The starting design is a 77-residue minibinder that lays its second and third helices against an HMA domain-containing protein from Bacillaceae.

Target sequence: MQEKIFKISNLHSDEDARKLTGAMLDVWGISQAEASTQHKTVTIKFDERMSSQEDFKQAVREAGFDLISE

Starting binder sequence: SMEREALVARTRALIGEIEELLKEVQDPGELARSQISFEEFKKHVAAAATAEQAEKVLRKGSFRRRVVLRAIRERRQ

Predicted complex (target, then binder):
Amino acid sequence: MQEKIFKISNLHSDEDARKLTGAMLDVWGISQAEASTQHKTVTIKFDERMSSQEDFKQAVREAGFDLISE
Amino acid sequence: SMEREALVARTRALIGEIEELLKEVQDPGELARSQISFEEFKKHVAAAATAEQAEKVLRKGSFRRRVVLRAIRERRQ
Repeated sequence: MQEKIFKISNLHSDEDARKLTGAMLDVWGISQAEASTQHKTVTIKFDERMSSQEDFKQAVREAGFDLISE
Repeated sequence: SMEREALVARTRALIGEIEELLKEVQDPGELARSQISFEEFKKHVAAAATAEQAEKVLRKGSFRRRVVLRAIRERRQ
């Protein structure tokens, strides 16, 4: 189980945070997801055997959000 | 309920689609990751007792199908 933080440029509201969190939790291998509108981040805990960084990026983009960097 | 049963049936069909798509995946990392999680996922599908649980497993399966399709497309180059 590992932890990763992604910076998100368009994370503005609590509704955005709920939408992003829900999208991340639909990815196989993610067990926890928390979005912060204050810090413009989503933090995930995941099983690295079941998912990859590309899966996370895809989930973020499909939910309508933009990654700033790793 | 009929809603739960329909969602579970859709998810079981999706499992079959993913199994066929995985035969086309050449990336060993994606194949290993999908195979590691697949048996556990099938147990969650069998255990989905509510429409809400059935919707969740359908969403997770649908996302994995798109992940597998991405892995196949990226190998075409």

Binder helix 2 meets the target's loops at W28 and from R49 to S52. Helix 3 also reaches W28, and its arginines R59, R66 and R70 pair with the target's acidic D26, E62 and D55, respectively. All structures and outcomes here come from computational prediction, and none has been measured.

## Mutant 1: R33I

Can isoleucine stand in for the arginine at position 33 in binder helix 2?

Result: R33I is predicted to weaken binding greatly. The arginine lies along target R49, M50, S51 and S52, whereas isoleucine finds no lasting contact. The short, branched side chain probably cannot reach this loop.

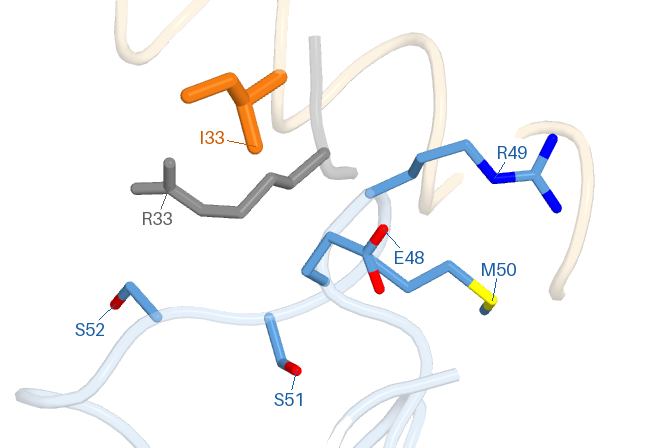
R33I beside target residues E48 to S52, with the old side chain gray, the new one orange and the target's residues blue. Throughout, dashed lines are the polar contacts of just the one model drawn; the text goes by what most predictions agree on, which may be fewer bonds.

## Mutant 2: R70Q

What happens when R70 in binder helix 3 becomes glutamine, polar but uncharged?

Result: R70Q ranks lower than the start. Arginine forms a salt bridge with target D55 and hydrogen bonds to Q58 and the backbone of E54, while glutamine only grazes Q58. Both charge and length are likely to matter on this acidic helix.

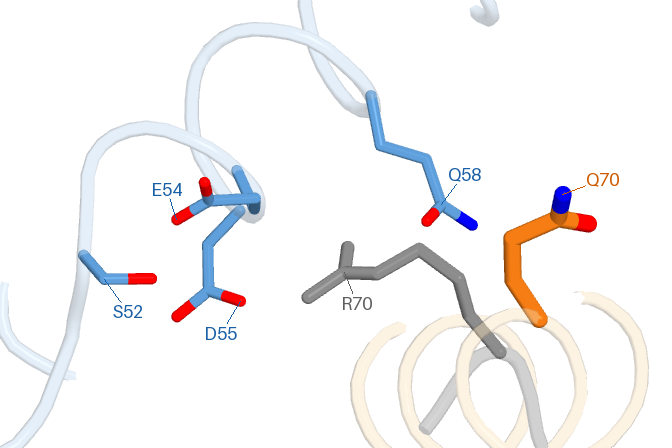
R70Q with target S52, E54, D55 and Q58.

## Mutant 3: E30D

Binder E30, in helix 2, sits near the like charge of target D55. What does shortening it to aspartate do?

Result: E30D is predicted to be deleterious. Aspartate withdraws from D55, which might have seemed helpful, but contacts shift elsewhere: binder F38 and R64 leave target W28 and binder R59 stops packing against D26, while binder E40 and H44 gain contacts. The cost may lie in this rearrangement.

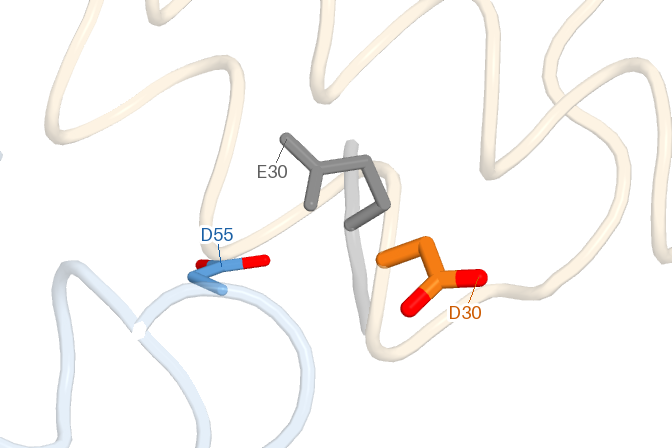
E30D with target D55.

## Mutant 4: F41M

How does a flexible methionine compare with the phenylalanine at position 41 in binder helix 2?

Result: F41M is predicted to strengthen binding, and it becomes the running best. Either residue rests against target W28. With methionine, binder I36 gains target M50 and binder E40 gains W28 and M50, while the binder's S37 and F38 each give up a contact. Removing the rigid ring may let the helix settle differently against the loops.

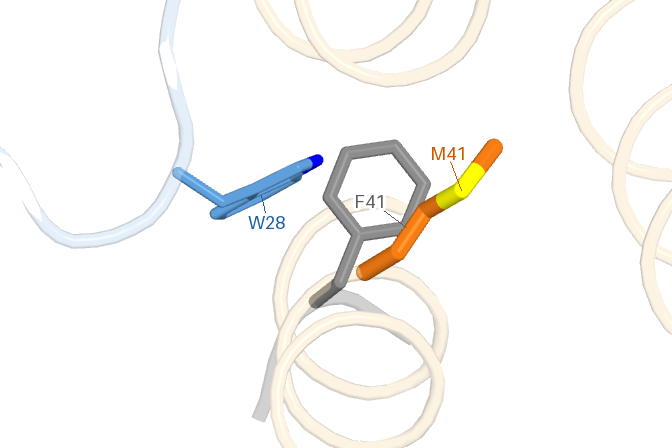
F41M with target W28.

## Mutant 5: G61F

Binder G61, in helix 3, only brushes target W28. What if it becomes phenylalanine?

Result: G61F ranks far below the running best. The new ring does reach W28, but binder E40 loses that residue, and binder I36 loses target R49 and M50. The added bulk plausibly pushes helix 2 away, so that one new contact costs several others.

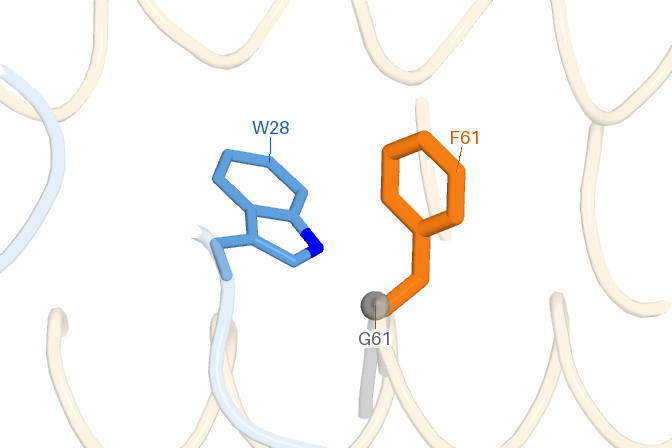
G61F with target W28.

## Mutant 6: F63L

Is leucine a match for the phenylalanine at position 63 in binder helix 3?

Result: F63L is predicted to diminish binding. The ring spans target V27, D55, Q58, A59 and E62. Leucine picks up D26 but misses D55 and E62, and binder R64 and R70 each lose a hydrogen bond. A broad aromatic face seems to suit this patch better.

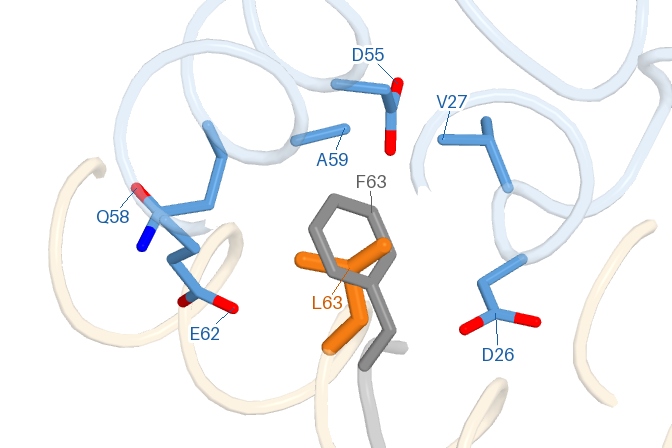
F63L with target D26, V27, D55, Q58, A59 and E62.

## Mutant 7: M41E

What follows from putting a charged glutamate in place of binder M41?

Result: M41E is predicted to be neutral, so methionine stays. Glutamate still lies against target W28 and adds a hydrogen bond to it, while binder K56 forms a salt bridge with target D26. These gains may just offset the cost of partly burying a charge.

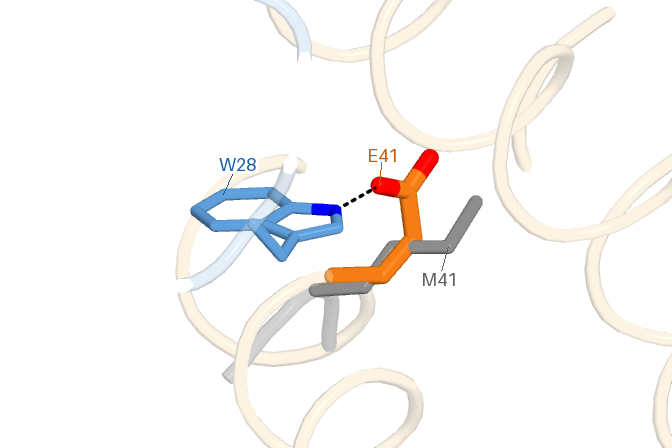
M41E with target W28.

## Mutant 8: V67R

Binder V67, in helix 3, touches target D55. How does arginine fare there?

Result: V67R ranks about level with the running best and is not kept. Arginine contacts target E54, D55 and Q58 and makes a salt bridge to D55, but binder R70 loses its hydrogen bond to Q58. The two arginines may be competing for the same partners.

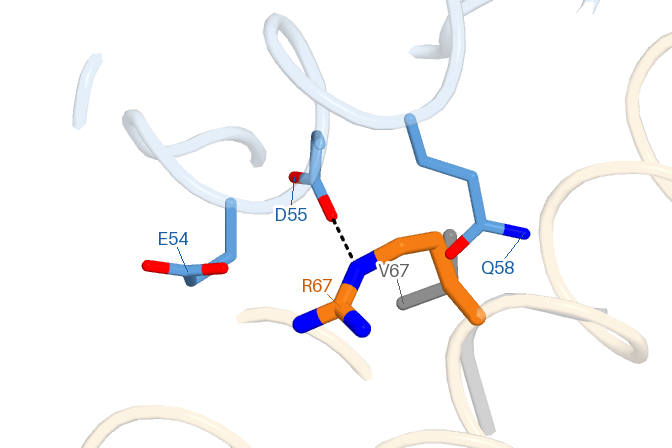
V67R with target E54, D55 and Q58.

## Mutant 9: K60I

What if K60 in binder helix 3 becomes a hydrophobic isoleucine?

Result: K60I is far inferior by the score. Both side chains contact target D26 and W28, and the only loss is between binder F63 and target D55, so the contacts do not explain so large a drop. Lysine's positive charge near D26 is one possible factor.

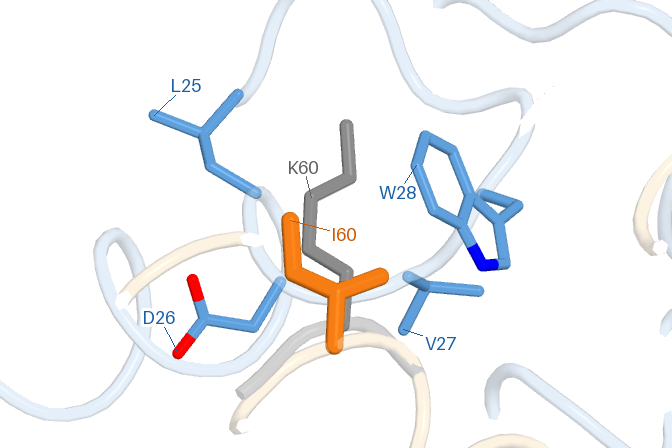
K60I with target L25, D26, V27 and W28.

## Mutant 10: E40F

Binder E40, in helix 2, faces the hydrophobic W28 and M50 of the target. What does phenylalanine do here?

Result: E40F leaves predicted binding about the same, and glutamate stays. The ring touches the same two residues and adds no others, suggesting that glutamate's carbon chain already supplies the useful packing.

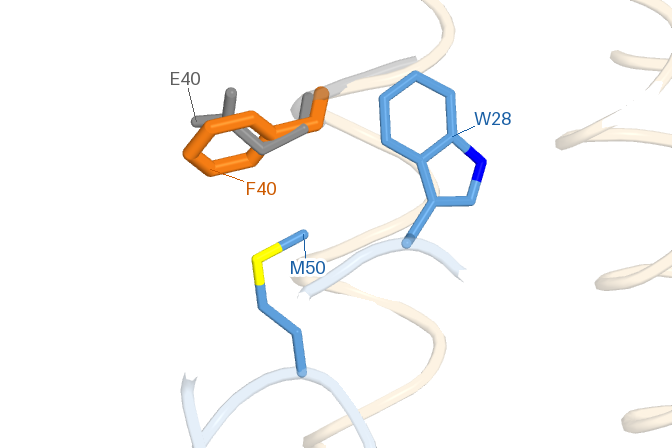
E40F with target W28 and M50.

## Mutant 11: V67W

Back at binder position 67, how does tryptophan compare with valine?

Result: V67W is predicted to weaken binding. Tryptophan extends to target E54 and Q58 and hydrogen bonds to D55, while binder R64 loses its hydrogen bond to the target's M50 backbone. Since the long arginine is tolerated here, the trouble may be rigid bulk rather than size alone.

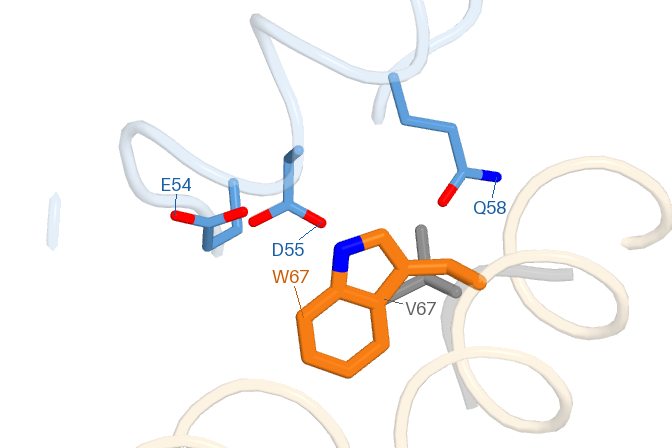
V67W with target E54, D55 and Q58.

## Mutant 12: R64L

What comes of replacing R64 in binder helix 3 with leucine?

Result: R64L is predicted to boost binding and joins F41M in the running best. Arginine's salt bridge to target D55 and hydrogen bond to the M50 backbone disappear. Leucine instead nestles against target W28, and binder S37 takes over the bond to M50. Nonpolar packing may pay here because that backbone still finds a partner.

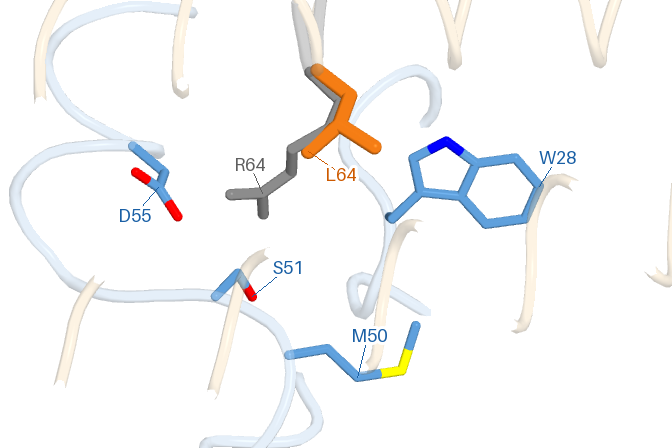
R64L with target W28, M50, S51 and D55.

## Mutant 13: L64G

What if binder L64 becomes glycine, with no side chain at all?

Result: L64G scores about the same, and leucine is retained. Glycine scarcely reaches target W28; binder E40 and H44 also lose that residue, while binder I18 gains it. This tempers the previous explanation: the benefit of R64L may come more from removing arginine than from adding leucine.

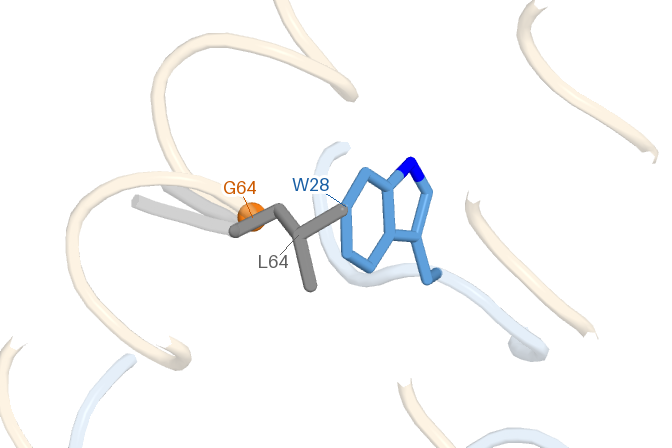
L64G with target W28.

## Mutant 14: H44F

Does it matter if H44 in binder helix 2 becomes phenylalanine?

Result: H44F is predicted to be neutral, so histidine remains. Both rings lean on target W28, and histidine's polar nitrogens appear neither to help nor to hinder.

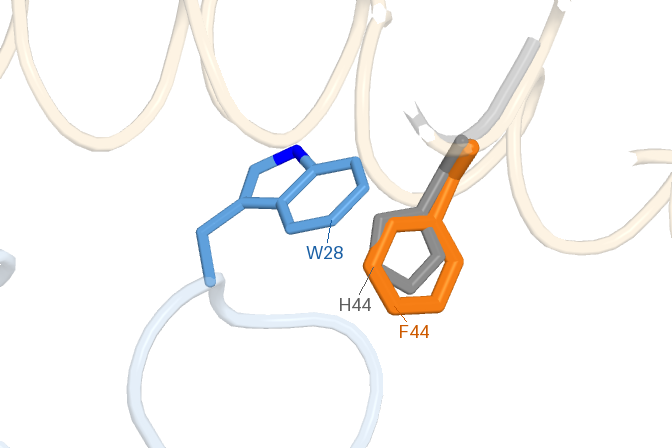
H44F with target W28.

## Mutant 15: I36L

What is the effect of swapping I36 in binder helix 2 for its isomer, leucine?

Result: I36L ranks alongside the running best and is not carried forward. Both residues cover target R49 and M50, and binder F63 regains target D55 without evident benefit. Where the side chain branches seems unimportant.

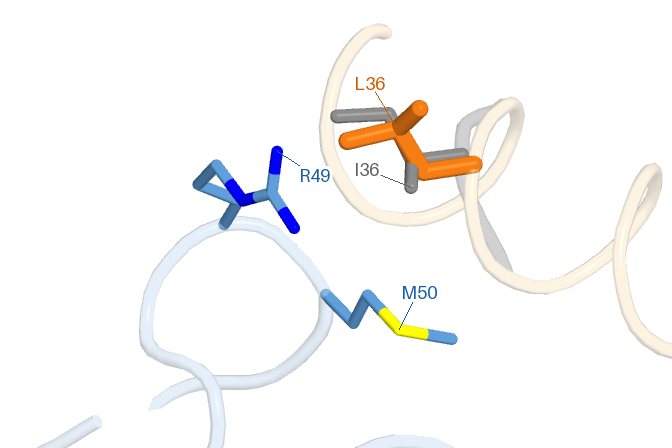
I36L with target R49 and M50.

## Mutant 16: E40F

With leucine now at binder position 64, how does phenylalanine fare at position 40?

Result: E40F again makes little predicted difference, and glutamate stays. Either side chain contacts target W28 and M50, so greater hydrophobicity seems to add little in either background.

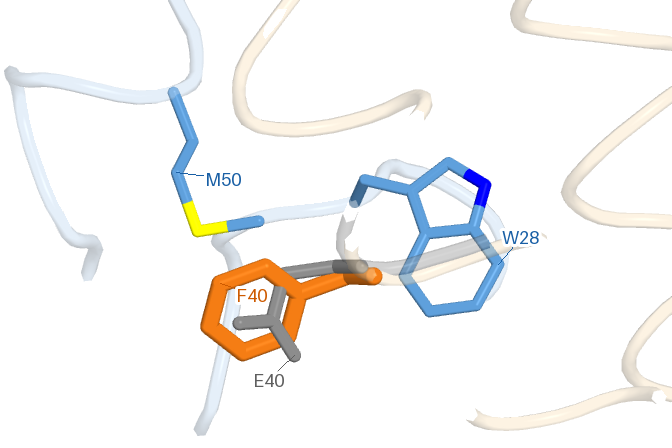
E40F in the L64 background, with target W28 and M50.

## The final design

The best design overall carries F41M and R64L. It ranks far higher than the start, and its interface is predicted with confidence.

Final binder sequence: SMEREALVARTRALIGEIEELLKEVQDPGELARSQISFEEMKKHVAAAATAEQAEKVLRKGSFLRRVVLRAIRERRQ

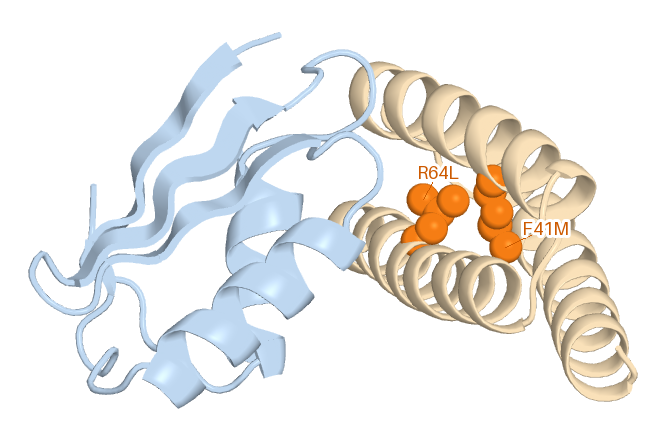
The final complex, with the target pale blue, the binder pale orange and the changed side chains M41 and L64 as orange spheres.

## What this target wants from a binder

The predictions favor long, positively charged side chains at three binder positions: R33 along the target's R49 to S52 loop, K60 beside D26 and W28, and R70 against E54, D55 and Q58. They also favor the aromatic F63 between target V27 and the helix bearing Q58 and E62. Binder R59 and R66 add salt bridges to target D26 and E62, though no mutant tests them.

Around target W28, fit appears to count for more than hydrophobicity. Binder position 41 does better with flexible methionine than with phenylalanine, and glutamate serves about as well as methionine. Position 64 prefers leucine to arginine, with glycine about equal to leucine. Positions 36, 40 and 44 tolerate the hydrophobic replacements tried but gain nothing from them.

The predictions argue against a large ring at binder position 61, tryptophan at 67, aspartate at 30, and trading R33, K60, F63 or R70 for the shorter residues tried. An added contact is best judged together with whatever it displaces.